Interviewer: What is the target?

Designer: An Nmd3 N-terminal domain-containing protein, possibly just one domain of it. The site is a helix and the strands beside it, a hydrophobic patch edged with charges. The structures and binding effects here are all computed, with no measurements behind them.

Interviewer: The target's sequence is: MTGPKHNEYFEGILQLRNPSNKLIDTAIKEIEKKEDANIAKVKKVANGVDIYISSQRFLRTLGNKLQSQFGGQLITSTKLHTKHRLTSRELYRVNVLFRLPNFKKGDVITYRGDKIKIIAMHKNVLAKDVKTGKKLHLNFKDIK

The starting minibinder, 79 residues long, is: EEEEEEEIIKEFMEKFKSEMEEAEKNKKGDKKIGFSEFRAIFRELYAAVGESLSKKKKKKVKRKALRYYIRMLLRSSSQ

Predicted starting complex, target first:
């Protein structure tokens, strides 16, 4: 009775933006480790790749793991896709976008006219003002 | 054993990469290989080796092939 999953069923999309080879390798490894999460489709987009995944619960967990490991902007959205007529169950589609920044640990970048050095990044960016030595805690969305 | 399985995977990946590169070369312009074409190439070559691999190694070869495909999609044309 148990057979392989051959359909293109999916419950969500992992949208990787500005990805590195290491990010892609990690994402695929995590997906293949999860027995009940399958890749239904892969689609190239302008600045990245969309990976269609069968399990939305796993997808949410994966997004958080990638952010913790690499640092970057994470945006999660959930939309009602269908509603089962007979059971009244709702089927949701989840989109998880993860964007790597154009900077890395140790870089000096300009923020609001000042030079800052990137110290660490995960969910947020820890930086140090080059002139004053003061530490800054920044959101990825606030850095160009 | 495990060493034998790794050799099977290495040989499979060499053939798979060769077939993928030839398929891309035969595309006109900068067209990329679609996901269905990728799966067709993989399935054809995998049929020859799949029963020789443990469940863990089956997953490994599938992961390696998919990683290669995604990297191919994202690279600049090498024509």
């Amino acid at each position: 009775m148990t057979g392989p999953k051959h359909n293109e069923y999916f419950e969500g999309i992992l949208q990787l933006r500005n990805p590195s080879n290491k990010l892609i390798d990690t994402a695929i490894k995590e997906i293949e480790k999860k027995e009940d999460a399958n890749i239904a489709k892969v689609k190239k987009v302008a600045n990245g790749v969309d990976i269609y995944i069968s399990s939305q619960r796993f997808l949410r967990t994966l997004g958080n793991k990638l952010q913790s490991q690499f640092g970057g902007q994470l945006i999660t959205s959930t939309k009602l896709h269908t509603k089962h007529r007979l059971t009244s169950r709702e089927l949701y589609r989840v989109n998880v976008l993860f964007r790597l920044p154009n900077f890395k640990k140790g870089d000096v970048i300009t923020y609001r006219g000042d030079k800052i050095k990137i110290i660490a990044m995960h969910k947020n960016v820890l930086a140090k003002d080059v002139k004053t030595g003061k530490k800054l805690h920044l959101n990825f969305k606030d850095i160009k | 054993e495990e060493e034998e399985e790794e050799e099977i995977i290495k040989e499979f990946m060499e053939k798979f990469k060769s077939e993928m590169e030839e398929a891309e070369k035969n595309k006109k312009g900068d067209k990329k290989i679609g996901f269905s074409e990728f799966r067709a190439i993989f399935r054809e070559l995998y049929a020859a080796v799949g029963e020789s691999l443990s469940k863990k190694k089956k997953k490994k070869v599938k992961r390696k092939a998919l990683r290669y495909y995604i990297r191919m999609l994202l690279r600049s044309s090498s024509q």

How do they meet?

Designer: Mostly through the binder's third helix. It covers the target's Ile24, Ile28, Val42 and Val49, and forms salt bridges with the target's Asp25 and Glu35. The binder's Phe35, on its second helix, rests against the strand.

Interviewer: The first mutant is S76T, at a binder loop serine with no lasting target contact. What happens?

Designer: Computed binding stays about level. Threonine makes no steady contact either, so the starting design remains the incumbent.

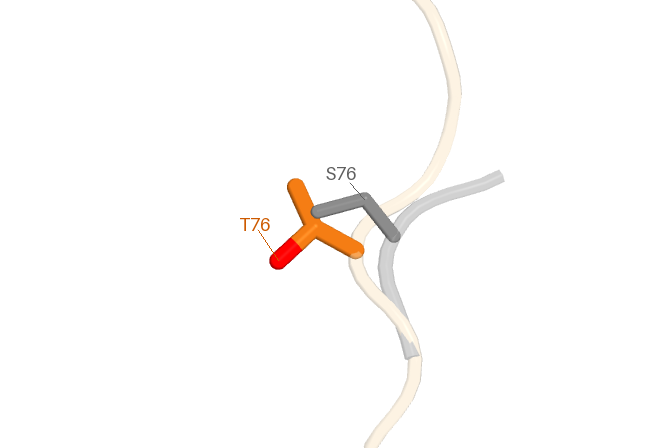
S76T has no target residue near enough to draw; close-ups show old side chains in gray, new ones in orange and target residues in blue. Here and below, any dashes link polar atoms that lie close in one sampled model; the description keeps to bonds found in a majority of the models.

Interviewer: What about Y69K with L73V? On the third helix, Tyr69 lies against the target's Val42, and Leu73 against its Lys44.

Designer: Computed binding goes down sharply, and the model cannot place the binder reliably. Both replacements may remove nonpolar cover from the strand, but their effects can't be separated.

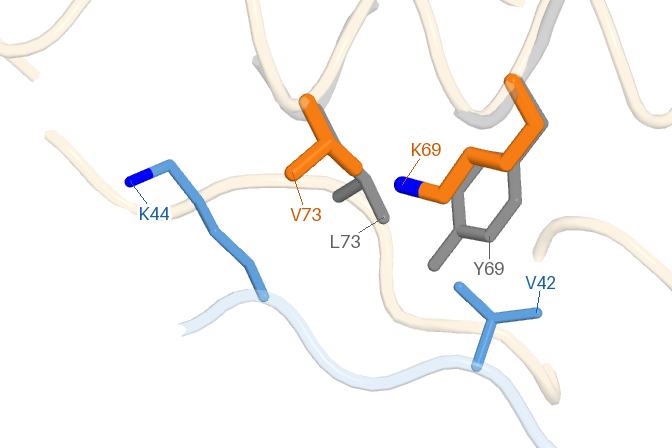
L73V and Y69K are laid onto the earlier design's pose, beside the target's Val42 and Lys44.

Interviewer: And L73W alone, changing that leucine next to the target's Lys44?

Designer: It is predicted to diminish binding greatly, again leaving no trustworthy pose. Tryptophan is hydrophobic too, so I infer that leucine's size and shape matter here.

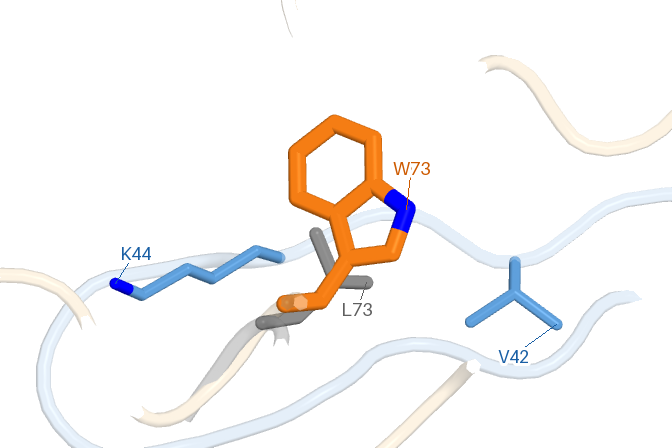
L73W is shown with the target's Val42 and Lys44.

Interviewer: Take F35L, I70L, R71G and L74F together. Phe35 touches the target's Ala40, Lys41 and Val42, and Ile70 its Ile24, Ile28 and Val49. Arg71 meets its Asn21 and pairs with Asp25, while Leu74 touches Ile24 and Gly48.

Designer: Computed binding falls steeply, and no dependable arrangement emerges. Glycine cannot form the salt bridge and tends to weaken helices, while the other replacements reshape the hydrophobic face. Any of them could contribute.

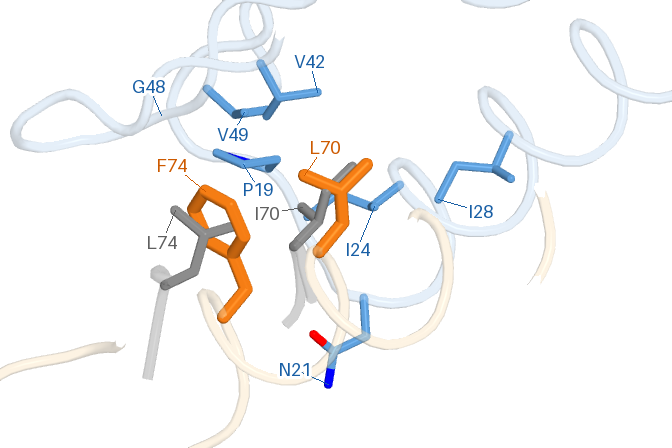
I70L and L74F appear among target residues including Ile24, Ile28, Val42 and Val49.

Interviewer: Next, L66T and L74M. Leu66 sits on the target's Ile28, and Leu74 on its Ile24 and Gly48.

Designer: The pair is predicted to diminish binding. Thr66 only grazes the target's Ile39, while Met74 keeps leucine's partners and adds Pro19. Elsewhere, the binder's Arg63, Ile70 and Arg71 lose the target's Ile28, Ile24 and Asn21, respectively. Perhaps the whole helix sits less snugly.

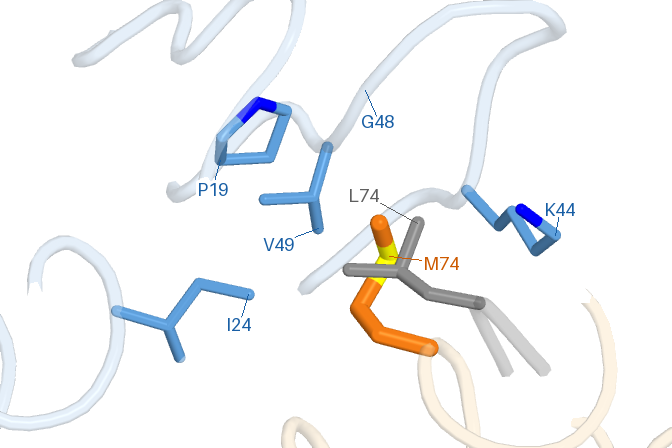
L74M is drawn with the target's Pro19, Ile24, Lys44, Gly48 and Val49.

Interviewer: How about F35Y with L73E? The original residues lie along the target's strand, Phe35 on Ala40 through Val42 and Leu73 on Lys44.

Designer: There is a large drop in computed binding, and the pose becomes uncertain. Glutamate might seem a natural partner for lysine, but a lysine also has a nonpolar stem, which leucine may suit better. This pair alone can't establish that, and the starting design is still the incumbent.

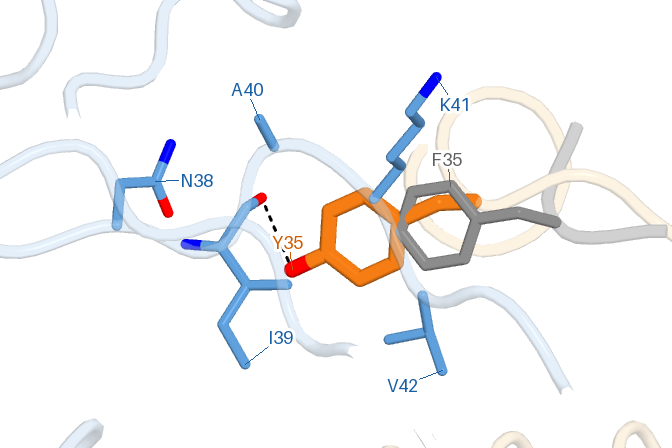
F35Y is shown beside the target's stretch from Asn38 to Val42.

Interviewer: Now A48K and R67Q. Ala48, on the second helix, has no steady target contact. Arg67, on the third, leans on the target's Asp25 and forms a salt bridge with it.

Designer: Computed binding goes up, making this the incumbent. Gln67 hydrogen-bonds to the backbone of the target's Asp25 and nestles against that residue and Ile28, which the binder's Arg63 no longer touches. A shorter, neutral side chain may fit this helix better, especially as the binder's Arg71 already pairs with Asp25. Lys48 has no steady contact, though an indirect contribution is possible.

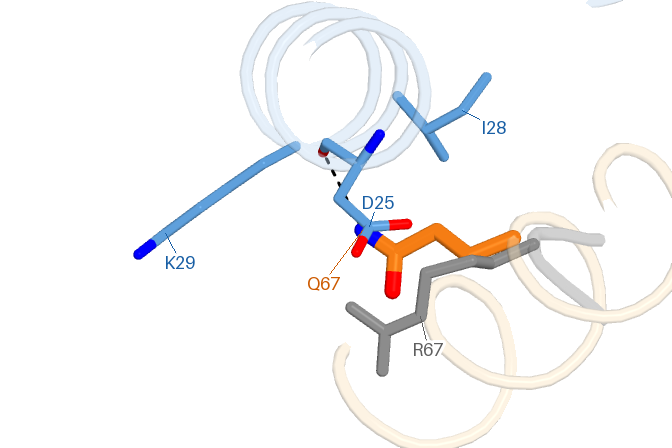
R67Q is shown with the target's Asp25, Ile28 and Lys29.

Interviewer: On that incumbent, what does L74I do? The leucine still touches the target's Ile24 and Gly48.

Designer: It is predicted to boost binding and is carried forward. Ile74 touches the target's Pro19 instead. The binder's Arg71 now rests against Asp25 and its Leu73 reaches Val49, although its Lys32 leaves Lys44. Isoleucine branches closer to the backbone, which may let its neighbours settle differently.

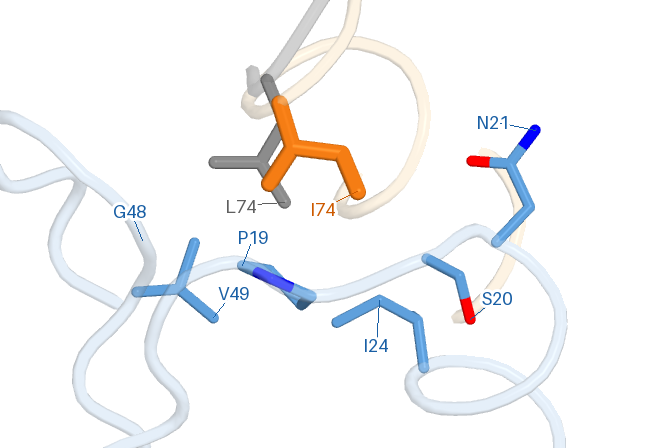
L74I appears with target residues including Pro19, Ile24, Gly48 and Val49.

Interviewer: Consider E1N, K59R, R63A and R71K. Glu1 has no regular target partner, and Lys59 brushes the target's Glu32 and Glu35. Arg63 lies on its Lys29 and Glu32, and Arg71 on its Asn21 and Asp25, with a salt bridge to the latter.

Designer: Up goes computed binding, and all four enter the incumbent. Arg59 forms a salt bridge with the target's Glu35 and lies along Lys33. Ala63 keeps Glu32, and Lys71 keeps Asn21 and the Asp25 bridge while adding Ile24. Asn1 makes no steady contact.

Elsewhere, the binder's Lys55 gains a bridge to the target's Glu35 and its Lys32 returns to Lys44, while its Leu73 and Ile74 lose Val49 and Pro19. Positive charge may now be better placed, near Glu35 and away from the target's Lys29, but no single replacement can take the credit.

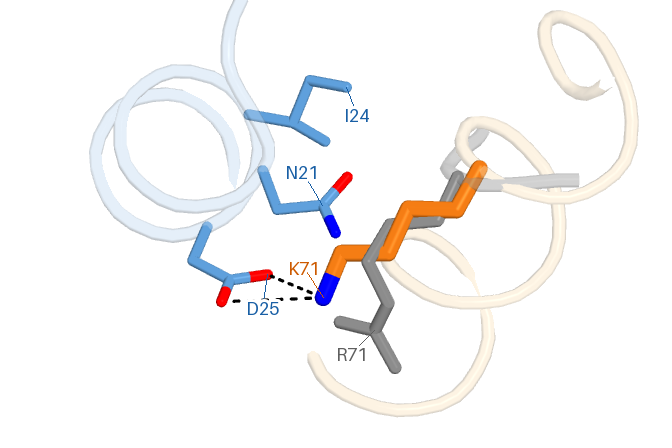
R71K is drawn with the target's Asn21, Ile24 and Asp25.

Interviewer: What of F38L, K55G, A63V and L73W? Phe38, on the second helix, has no steady target contact. Lys55 pairs with the target's Glu35, Ala63 touches its Glu32, and Leu73 now only skims its Val42 and Lys44.

Designer: Computed binding goes down a long way. Gly55 loses the bridge, Leu38 has no steady partner, and the binder's Leu66 trades the target's Ile39 for Glu32. Val63 adds the target's Lys29, Trp73 lies on Lys44, and the binder's Lys62 pairs with Glu32, but these don't compensate. Tryptophan is a suspect, given its earlier result alone, as is the lost bridge.

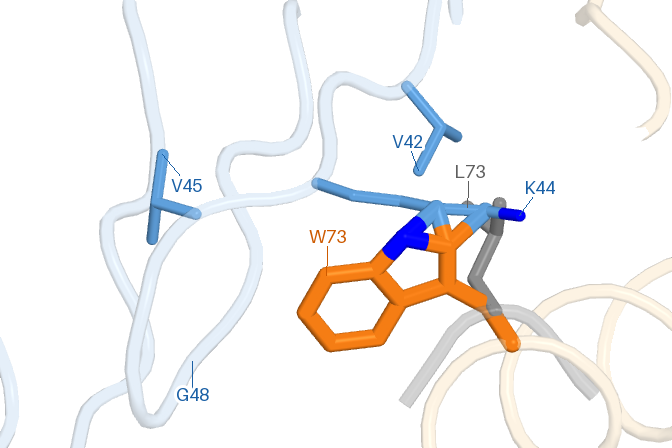
L73W is shown with the target's Val42, Lys44, Val45 and Gly48.

Interviewer: Then E7R, E14A, K32L and F42Y. Of these binder residues, only the loop's Lys32 steadily touches the target, at Lys44.

Designer: Predicted binding hardly moves, so the incumbent stays. Leu32 keeps that contact, which suggests it needs no charge, and the other three still have no steady partner. The binder's Phe35 adds the target's Ile39 and its Lys62 pairs with Glu32, without evident benefit.

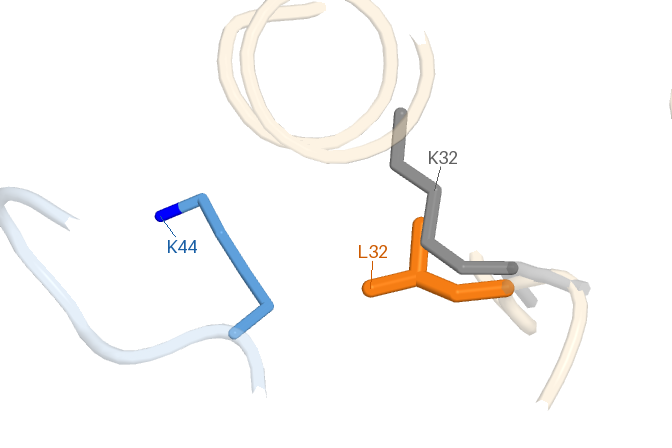
K32L is drawn beside the target's Lys44.

Interviewer: And N26S with K62R? Asn26, on the first helix, has no lasting target contact, and Lys62, on the third, just brushes the target's Glu32.

Designer: Computed binding is essentially unchanged, and neither is kept. Arg62 forms a salt bridge with that glutamate, while Ser26 stays out of the interface. An exposed ion pair may gain little because water already satisfies both charges.

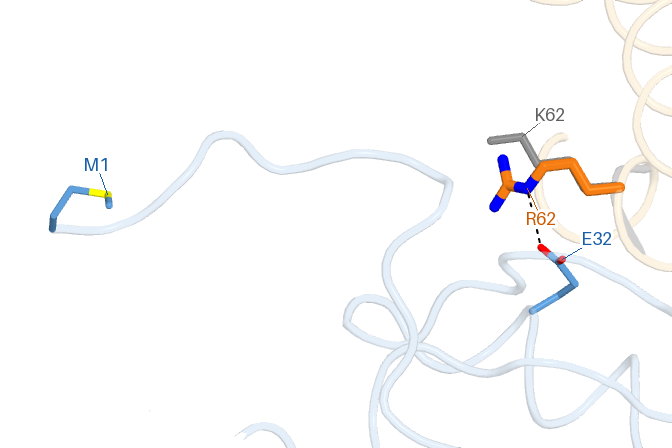
K62R appears with the target's Met1 and Glu32.

Interviewer: What about A23L, F35Y, K48L and Y68F? Only Phe35 has steady target partners, Ala40 through Val42.

Designer: The mutant is predicted to bind about as well as the incumbent, which stays. Tyr35 holds the target's Lys41 and Val42 but loses Ala40, and the binder's Leu66 loses Ile39. The other three remain without steady contacts. Tyrosine's acceptability here points toward L73E as the trouble in the earlier pair, though the backgrounds differ.

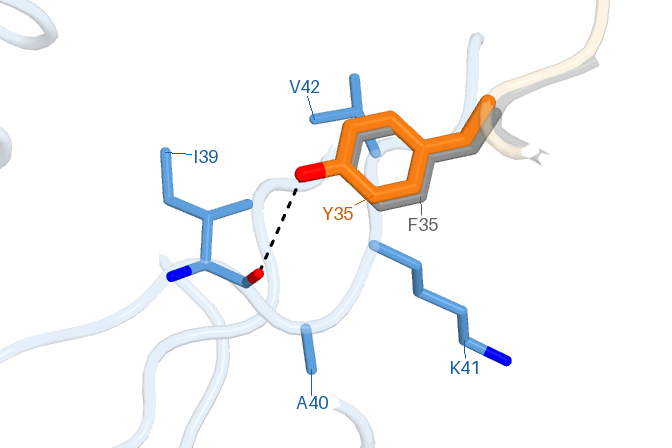
F35Y is shown with the target's Ile39, Ala40, Lys41 and Val42.

Interviewer: And F38Y alone, at a phenylalanine with no regular target partner?

Designer: It makes no real difference to computed binding and isn't kept. Tyr38 finds no steady partner either, so its hydroxyl apparently adds nothing.

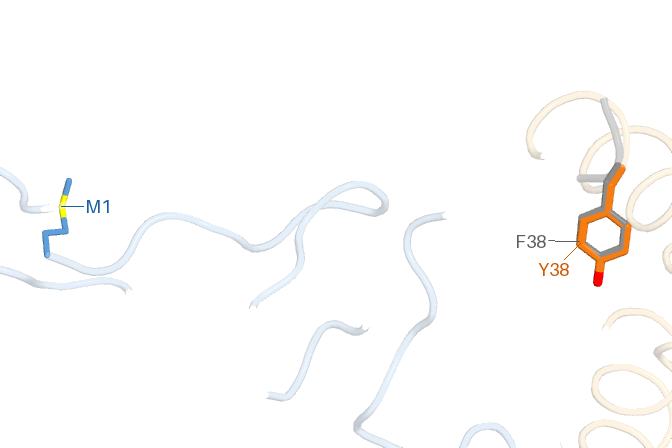
F38Y is drawn with the target's Met1.

Interviewer: Take I70V with L73Y. Ile70 now touches the target's Ile24, Ile28, Val42, Val49 and Ile51, while Leu73 skims its Val42 and Lys44.

Designer: Together they are predicted to diminish binding severely. Val70 keeps those partners except Ile51. Tyr73 rests on the target's Lys44, which the binder's Lys32 loses. Valine may underfill the hydrophobic patch, and tyrosine may fit as poorly as tryptophan seems to, but the two are confounded.

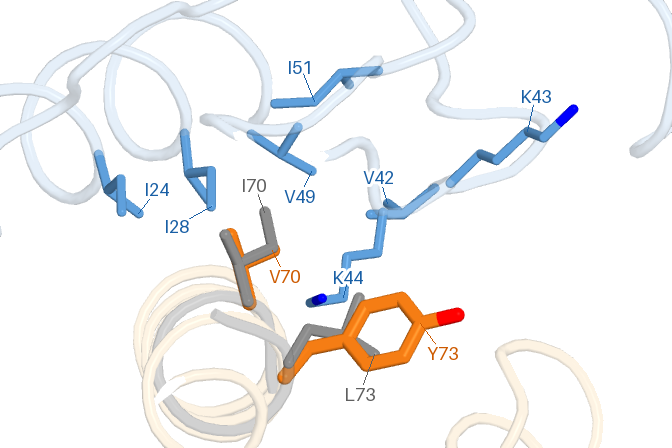
I70V and L73Y appear among target residues including Ile24, Ile28, Val42, Lys44, Val49 and Ile51.

Interviewer: How do R39Q and L66T fare? Arg39, on the second helix, grazes the target's Asn7 and Ala40, and Leu66 touches its Ile28 and Ile39.

Designer: Computed binding holds roughly steady, and the incumbent remains. Gln39 has no lasting contact. Thr66 keeps the target's Ile28, while the binder's Phe35 picks up Ile39. That casts suspicion on L74M in the earlier mutant with L66T, although the surrounding residues have since changed.

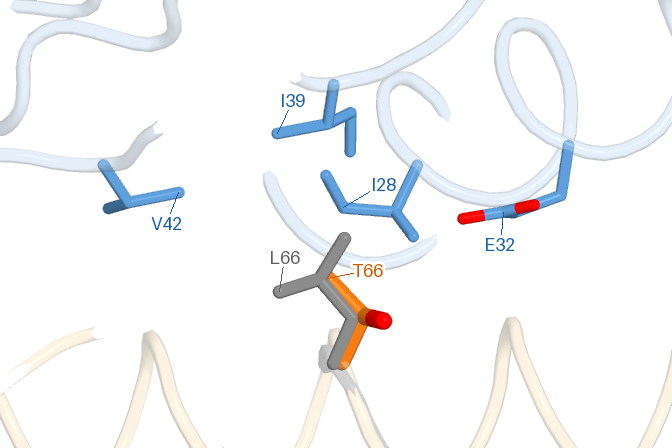
L66T is shown with the target's Ile28, Glu32, Ile39 and Val42.

Interviewer: Which design comes out best overall?

Designer: The one carrying E1N, A48K, K59R, R63A, R67Q, R71K and L74I. Its computed binding is far above the start's, and its interface is predicted with confidence. Its sequence is: NEEEEEEIIKEFMEKFKSEMEEAEKNKKGDKKIGFSEFRAIFRELYAKVGESLSKKKKRKVKAKALQYYIKMLIRSSSQ

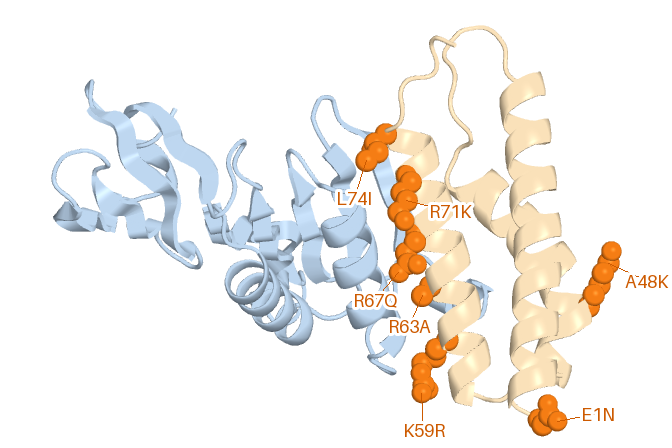
The whole final complex has the target in pale blue, the binder in pale orange and side chains that differ from the start as orange spheres.

Interviewer: So what does this target want from a binder?

Designer: The predictions favor a helix with a well-fitted hydrophobic centre: Ile70 in the target's patch of Ile24, Ile28, Val42, Val49 and Ile51, flanked by Leu66, which seems more forgiving, and by Leu73 and Ile74. The target's strand suits an aromatic ring at binder position 35, and its Lys44 accepts lysine or leucine at binder position 32.

Around that centre, they favor neutral Gln67 at the backbone of the target's Asp25, Lys71 at its side chain, a small residue at binder position 63, and Lys55 and Arg59 facing the target's Glu35, though these preferences come from combined replacements.

Avoid replacing the binder's Leu73: despite its light contact, every mutant that changes it has much lower computed binding. Be wary of altering Ile70 or putting glycine in place of the bridging residues at 55 and 71, and expect little from an extra salt bridge to the target's Glu32.